# An antibody against an EfeO-type cupredoxin-like domain

Let's begin with an arginine, next to last in the target's chain and held between two acidic side chains of our starting antibody. It marks one edge of the site on our target, an EfeO-type cupredoxin-like domain-containing protein from Geodermatophilaceae. However plausible they seem, all structures and binding effects here are computed, not measured.

Target: MGTVTTAEDGVQEVTIQTPDDYVFVPDTFTVAPGRVRLTVQSTAAQATHNFRFTPGAGVEEIPEEIPLLAAGDTETIEFEVTAPGDHPFECSFHVQLGQIGVMTVRG

Starting Fv: VH: QVQLVQSGAEVKKPGASVKVSCKASGYIFIYFDIHWVRQAPGQGLEWMGWIKPVIGKTNYAQKVQGRVTMTADTSTSTAYMDLRSLRSDDTAVYYCARPGLSSGGAVWGQGTTVTVSS VL: DIVMTQTPLSLSVTPGQPASISCKSSQSLEDSNGDSYLYWYLQKPGQPPQLLIYEASYRASGVPDRFSGSGSGTDFTLKISRVEAEDVGIYYCMQSLEDPYTFGQGTKVEIK

The predicted pose of the binder on its target:
């Protein structure tokens, strides 16, 4: 389960997975305002994925992305969020197959 | 602002079907599930199921399994709930809702009264 | 299914006095992170439910600070520090830990 944990220095750590199915697991999670370290783990045997916050969709822009996540790879991005609200995210290759989710920033 | 606007009240006879619409605005429709909840007169809230709009995946409450179909039209940002083989105990106000997210992101439609009477 | 039990089912309050509503679940509503999948709604007469408290203790946007939520595991409480006339309605707790989502029976709050 991709749970959010907070390190002693306040960085919020979360891991999500993406298998050969075109999904994120979990596809939703909640963070507080502050720094976030997001790890995306491919558990796919064959499929190639990516990760980005959907441009123009969130309460603020988060430009950090994983442009390419090959089968079996793990990549990490760090970013900061300040405003409460929703941040839709996607695998830009597979939106139409339902590979989407939402990160929510608590108010 | 995020809104869910539902179709108007319906009066039906037992055995008929009803289809309630729920039009979303103010957000990107495909990113959020739509839930359906009903409330019989003088009673509490009863969850009926959800739909994921982009792929049409659904999960229905056992009590209505087999009689309900939930659909979504992403081109019009509209969700639908079709309840068949209506019985008098299906008389209720039917709500669509987008899940509660932080800072009050939960949004409910205004409700649609469905009355099933002989 | 997770059963949600509210007490009391009805509450008559003098304006300005506190009110407290209990919600008990048949199993823990916490995930491994300690987050509670417990929500409080107010349904004012003739209106759809409106969210008051999410994740057991966080006030939704625009909700007055006289409303507070607390609790964890299986035992949760909604408190209104000073009840006002606009607080009249039926209060529901809800869990979203697992399908089917389930609600408490409701607590009717009225002014005496």
């Amino acid at each position: 389960m991709g749970t959010v944990t907070t390190a002693e220095d306040g960085v919020q750590e979360v891991t999500i997975q993406t298998p050969d199915d075109y999904v994120f697991v979990p596809d939703t999670f909640t963070v507080a305002p502050g720094r976030v370290r997001l790890t995306v783990q491919s558990t796919a045997a064959q499929a190639t994925h990516n990760f980005r916050f959907t441009p123009g969709a969130g309460v603020e822009e988060i430009p950090e992305e994983i442009p390419l996540l090959a089968a079996g790879d793990t990549e990490t991005i760090e970013f900061e969020v300040t405003a409460p609200g929703d941040h839709p995210f996607e695998c830009s290759f597979h939106v139409q197959l339902g590979q989407i989710g939402v990160m929510t920033v608590r108010g | 602002q995020v809104q869910l606007v539902q179709s108007g009240a319906e009066v039906k006879k037992p055995g008929a079907s009803v289809k309630v619409s729920c039009k979303a605005s103010g957000y990107i429709f495909i990113y959020f599930d739509i839930h359906w909840v009903r409330q019989a007169p003088g009673q509490g809230l009863e969850w009926m199921g959800w739909i994921k709009p982009v792929i049409g995946k659904t999960n229905y409450a056992q009590k209505v399994q087999g009689r309900v179909t939930m659909t979504a039209d992403t081109s019009t940002s509209t969700a639908y709930m079709d309840l068949r083989s209506l019985r008098s105990d299906d008389t209720a106000v039917y709500y669509c809702a987008r899940p509660g997210l932080s800072s009050g992101g939960a949004v409910w439609g205004q409700g649609t009264t469905v009355t099933v009477s002989s | 299914d997770i059963v949600m039990t509210q007490t009391p089912l009805s509450l008559s309050v003098t304006p300005g006095q506190p009110a407290s509503i209990s919600c008990k679940s048949s199993q823990s509503l916490e995930d491994s992170n300690g987050d509670s999948y417990l929500y409080w709604y107010l349904q004012k007469p003739g209106q759809p439910p409106q969210l008051l408290i999410y994740e057991a203790s966080y006030r939704a946007s625009g909700v007055p600070d006289r409303f507070s939520g607390s609790g964890s595991g299986t035992d949760f409480t909604l408190k209104i520090s000073r009840v006002e006339a606009e607080d009249v309605g039926i209060y529901y707790c809800m869990q979203s830990l697992e399908d089917p989502y389930t609600f408490g029976q409701g607590t009717k709050v009225e002014i005496k």

Numbering runs sequentially along each chain. Antibody residues carry HC for heavy chain or LC for light chain; unprefixed residues are the target's.

Our arginine is Arg106, and its partners are LC Asp35 and LC Glu55. The heavy chain covers the strands bearing Asp86, Pro88, Glu90, Ile100 and Val102, along with nearby loops. This design is our first running best.

## 1. HC Y31T + HC L101N

With HC Y31T + HC L101N, predicted affinity falls sharply. HC Tyr31 hydrogen-bonds to Thr54 and Glu90, while HC Leu101 rests on Val102 and Thr104. The mutant cannot be placed reliably on the target, and we can't apportion the loss between its mutations.

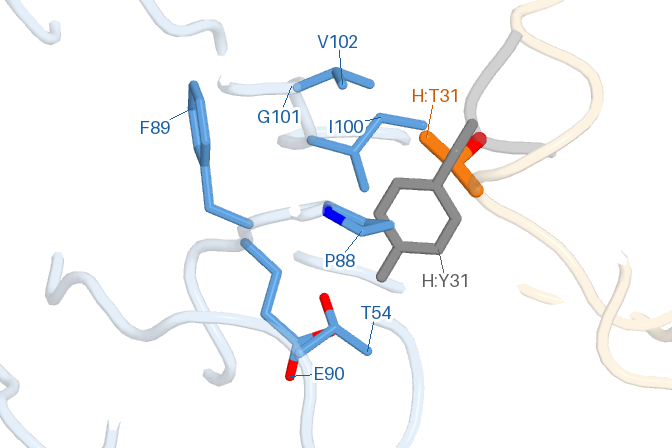
HC Y31T near Thr54, Pro88 and Glu90, with the old side chain gray, the new one orange and target residues blue. Throughout, dashed lines are the polar contacts of just the one model drawn; the text follows the consensus of the predictions, so the two can differ.

## 2. HC I28W

HC I28W is predicted to strengthen binding. Isoleucine, in the first heavy-chain loop, reaches only Ala57; tryptophan spreads across Thr54, Gly56 and Ala57. Its broad ring probably suits the exposed backbone around glycine, though contacts also shift elsewhere. This becomes the running best.

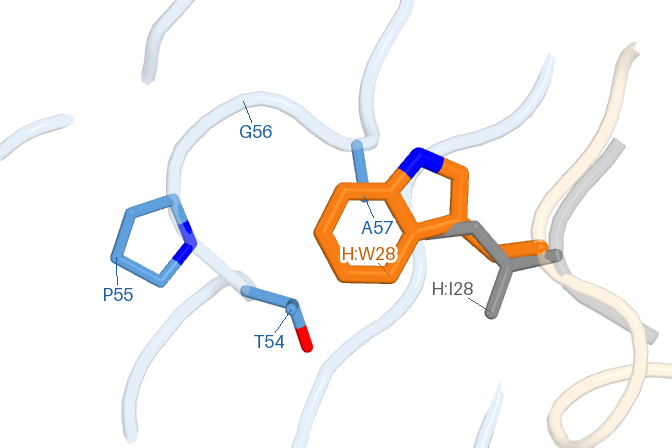
HC I28W beside the target loop from Thr54 to Ala57.

## 3. HC S103Y + LC S32Q

HC S103Y + LC S32Q leaves predicted affinity about level. HC position 103 trades a glancing contact with Gly107 for one with Gly85. LC position 32, previously without a steady partner, just grazes Thr3. Neither gains much purchase, and we keep the running best.

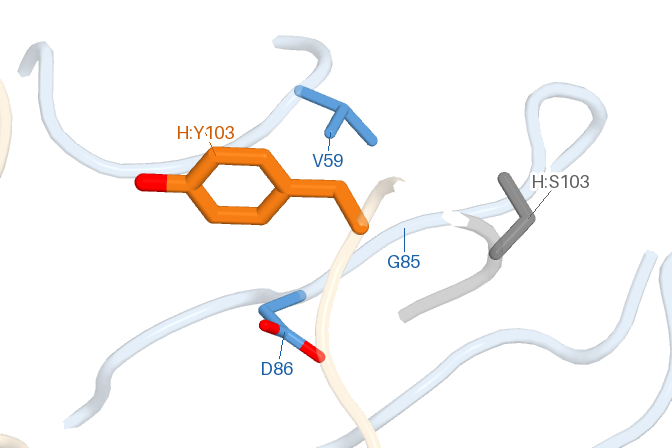
HC S103Y near Gly85 and Asp86, with the old binder overlaid on the new pose.

## 4. HC Y31R + LC Y54H

For HC Y31R + LC Y54H, predicted affinity is far lower, and no dependable complex emerges. We replace both the tyrosine lying against Pro88 and Ile100 and a framework tyrosine that hydrogen-bonds to the Gly107 backbone. Either loss could contribute.

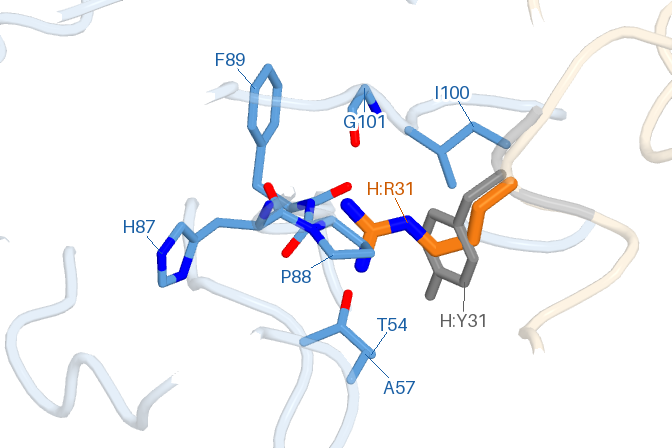
HC Y31R overlaid on the earlier pose, near Thr54, Pro88 and Ile100.

## 5. HC Y31W + LC N33R

HC Y31W + LC N33R scores below the running best. Tryptophan keeps the tyrosine's packing and bonds to the backbone of Phe89 and Gly101, but gives up the hydrogen bonds to Thr54 and Glu90. LC position 33 moves from Thr3 to Val4 and brings positive charge near Arg106. Lost bonds, repulsion or both may be responsible.

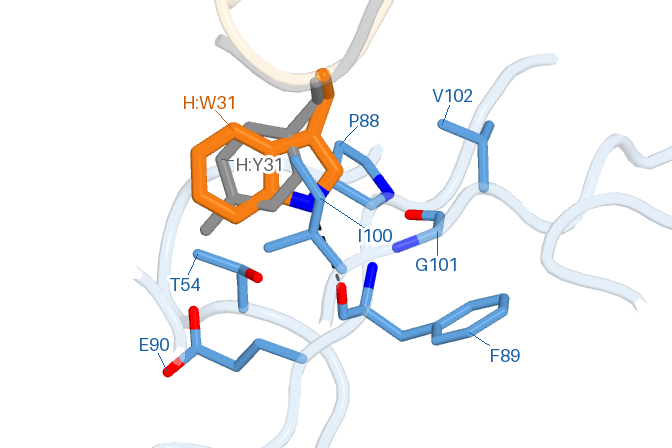
HC Y31W among Thr54, Phe89, Glu90 and Gly101.

## 6. HC F32Y + HC S103Y

Predicted affinity rises with HC F32Y + HC S103Y. HC Tyr32 retains phenylalanine's contacts with Asp86 and Val102, and its added hydroxyl bonds to Asp86. HC Tyr103 settles against Pro84 and Gly107, where serine only brushed the glycine. Together these gains apparently outweigh a lost salt bridge from HC Arg98 to Asp86. Neither mutation is tested alone, and we carry both forward.

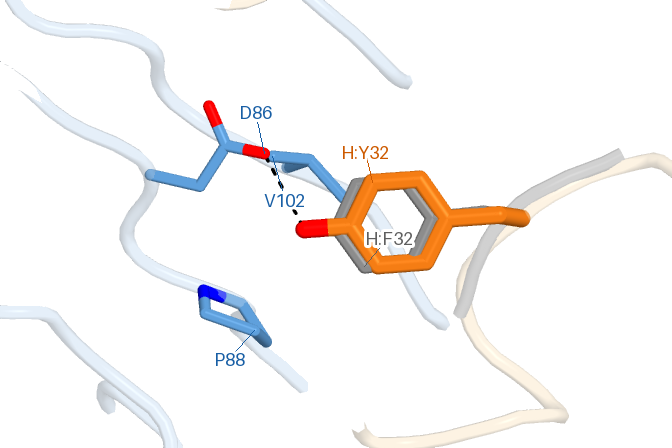
HC F32Y beside Asp86, Pro88 and Val102.

## 7. HC V54D

HC V54D is computed to be strongly unfavorable. Valine, in the second heavy-chain loop, leans on Gln96; with aspartate, the antibody has no well-defined placement. A carboxylate may pay too much for shedding water beside this uncharged stretch.

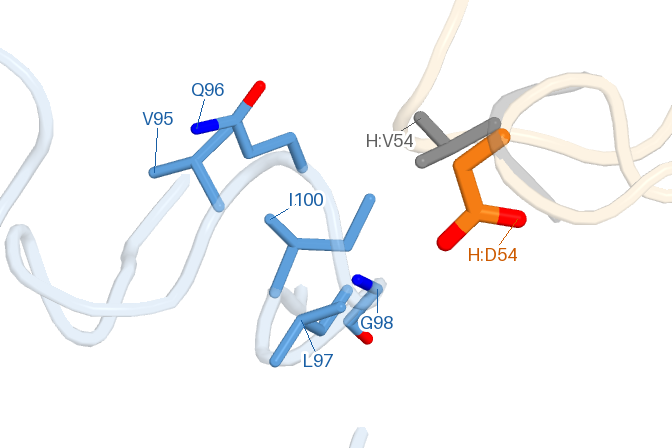
HC V54D overlaid on the earlier pose, near Val95, Gln96 and Leu97.

## 8. HC I30L + LC Y54R

HC I30L + LC Y54R is predicted to weaken binding. Leucine meets Ile100 more fully than isoleucine does, while arginine, like the tyrosine it replaces, only skims Arg106 and Gly107. Elsewhere, LC Tyr58 leaves Arg106 and HC Val54 shifts from Gln96 to Ile100. These mixed changes offer no clear explanation.

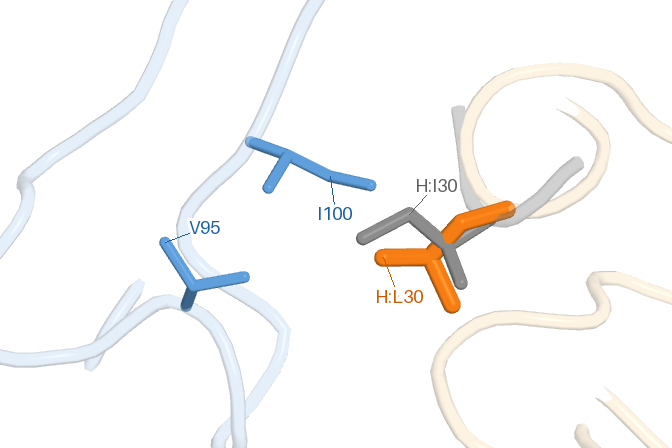
HC I30L beside Val95 and Ile100.

## 9. HC Y31V

With HC Y31V alone, predicted affinity falls steeply, and the binding arrangement becomes uncertain. Now we have this position in isolation. Valine is presumably too short to span Pro88 and Ile100, and it has no hydroxyl for Thr54 and Glu90.

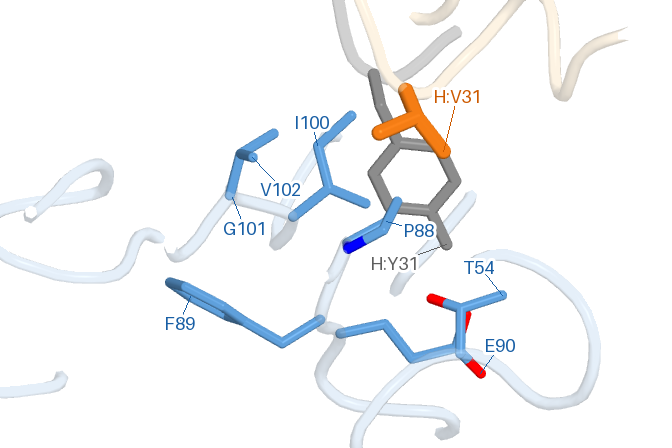
HC Y31V near Thr54, Pro88, Glu90 and Ile100.

## 10. HC V54F

Predicted affinity is lower for HC V54F. Phenylalanine touches Val95 and Gly98 in addition to valine's partner Gln96, so wider contact is no guarantee of improvement. Recalling the aspartate, we might infer a preference for something both small and nonpolar.

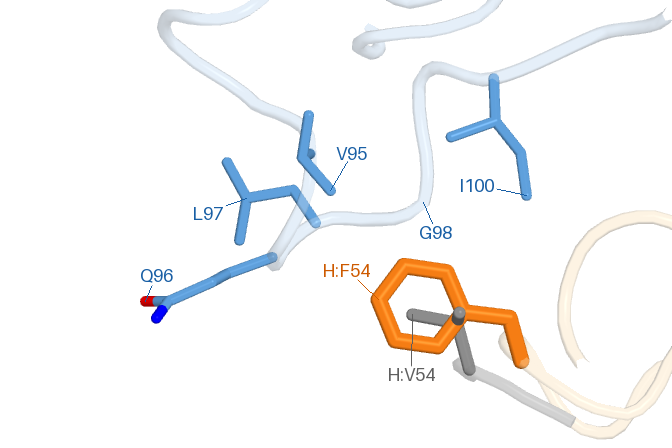
HC V54F against Val95, Gln96 and Gly98.

## 11. LC Y54D

LC Y54D scores about even with the running best, which we retain. The tyrosine here only grazes Arg106 and Gly107, and aspartate brushes Arg106 without forming a salt bridge. Although some heavy-chain contacts with Asp86 and Gly107 slip away, this framework ring seems dispensable.

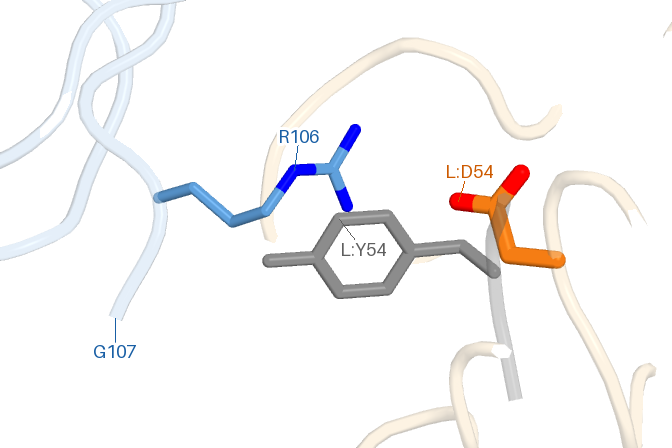
LC Y54D near Arg106 and Gly107.

## 12. HC Y32D

HC Y32D is predicted to weaken binding greatly, leaving no trustworthy structure. Tyrosine donates a hydrogen bond to Asp86 and covers Val102. Aspartate would remove that cover and probably set one negative charge against another.

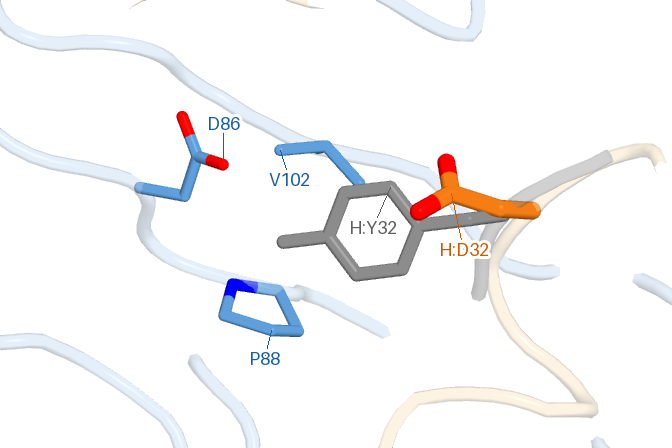
HC Y32D near Asp86, Pro88 and Val102.

## 13. HC Y31L

HC Y31L scores far below the running best, with no settled binding geometry. Leucine is longer than valine, but it too lacks the flat ring and cannot bond to Thr54 or Glu90. Hydrophobic bulk alone appears insufficient.

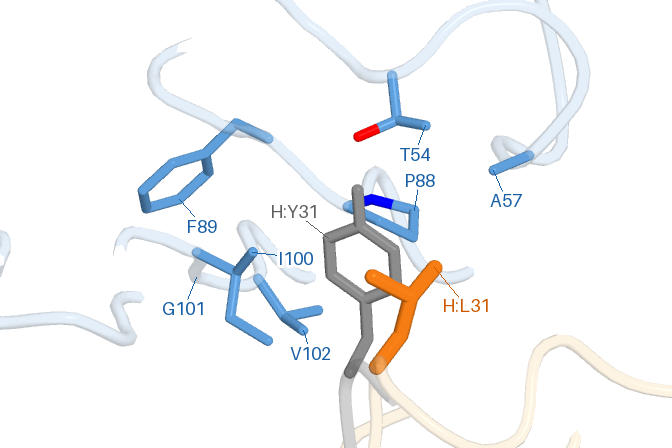
HC Y31L near Thr54, Pro88 and Ile100.

## 14. HC Y32K

For HC Y32K, predicted affinity is much lower. You might expect lysine to pair with Asp86, yet no reliable complex forms. Since both charges fare badly here, the likely need is an aromatic ring against Asp86 and Val102.

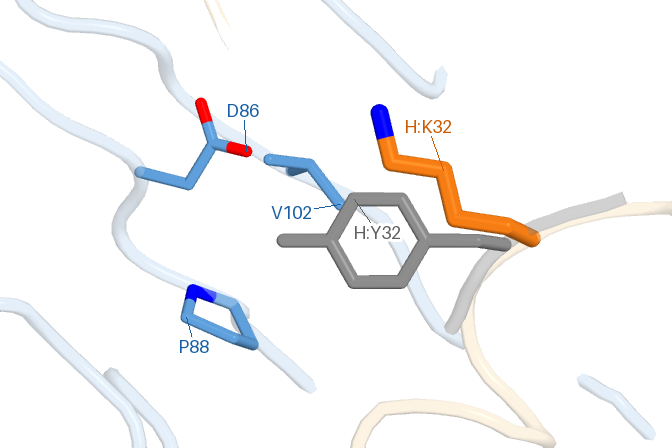
HC Y32K beside Asp86 and Val102.

## 15. HC Y31R + HC Y32H

HC Y31R + HC Y32H is computed to be highly unfavorable. The neighboring tyrosines bond to Thr54, Glu90 and Asp86, and their replacements cannot be positioned with any certainty. That fits the earlier losses at both positions, though we can't judge histidine separately.

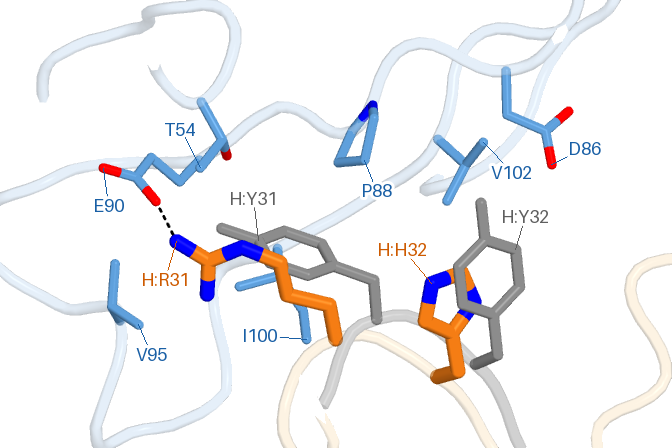
HC Y31R + HC Y32H near Thr54, Asp86, Pro88 and Glu90.

## 16. HC G104T

With HC G104T, predicted affinity is higher. Glycine, in the third heavy-chain loop, has no lasting target contact; threonine sits against Asp86 and hydrogen-bonds to it. Another neutral donor for that carboxylate plausibly explains the gain. This becomes the running best.

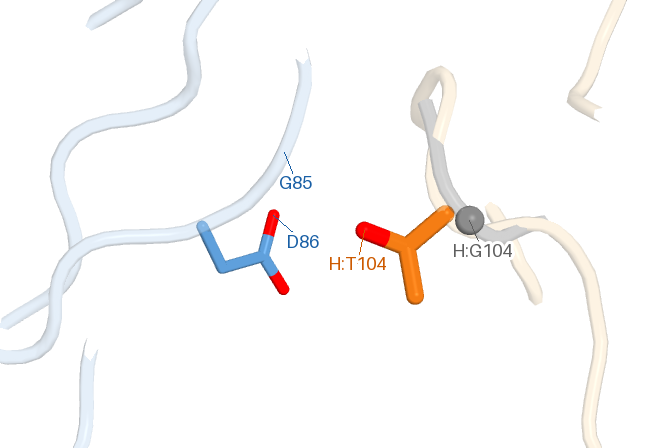
HC G104T beside Gly85 and Asp86.

## 17. LC N33H

LC N33H leaves predicted affinity essentially unchanged. Asparagine rests on Thr3, whereas histidine contacts Gly2 and Thr3 and bonds to their backbone. Perhaps holding a mobile chain end costs as much as it returns. We don't keep it.

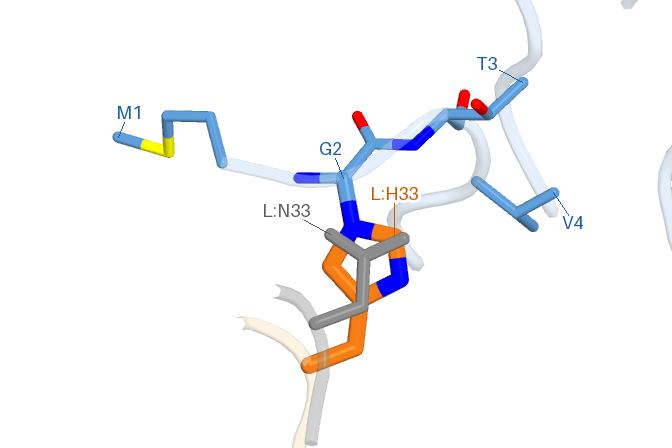
LC N33H beside target residues Met1 through Val4.

## What this target wants

Our overall best is mutant 16, carrying HC I28W + HC F32Y + HC S103Y + HC G104T. Its predicted affinity is far higher than the starting design's, and its interface is modelled with confidence.

Final Fv: VH: QVQLVQSGAEVKKPGASVKVSCKASGYWFIYYDIHWVRQAPGQGLEWMGWIKPVIGKTNYAQKVQGRVTMTADTSTSTAYMDLRSLRSDDTAVYYCARPGLSYTGAVWGQGTTVTVSS VL: DIVMTQTPLSLSVTPGQPASISCKSSQSLEDSNGDSYLYWYLQKPGQPPQLLIYEASYRASGVPDRFSGSGSGTDFTLKISRVEAEDVGIYYCMQSLEDPYTFGQGTKVEIK

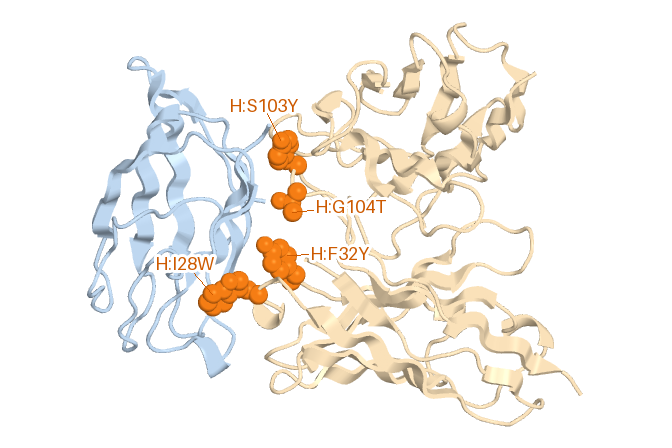
The final complex, with the target pale blue, the binder pale orange and side chains that differ from the start as orange spheres.

At the center, the predictions favor two tyrosines: HC Tyr31, lying on Pro88 and Ile100 while bonding to Thr54 and Glu90, and HC Tyr32, covering Val102 while bonding to Asp86. Around them, they favor a broad aromatic at HC 28, a small hydroxyl-bearing side chain at HC 104 and a compact nonpolar one at HC 54. HC Tyr103 adds packing near Pro84, though its own contribution is unresolved.

On the light chain, LC Asp35, LC Glu55 and LC Tyr58 still surround Arg106, but no mutant tests them directly. Extra bonds to the target's N-terminus bring no clear predicted gain.

The predictions argue against replacing HC Tyr31, putting charge at HC 32, or placing an acid or a large ring at HC 54. More tentatively, they favor keeping added positive charge away from Arg106.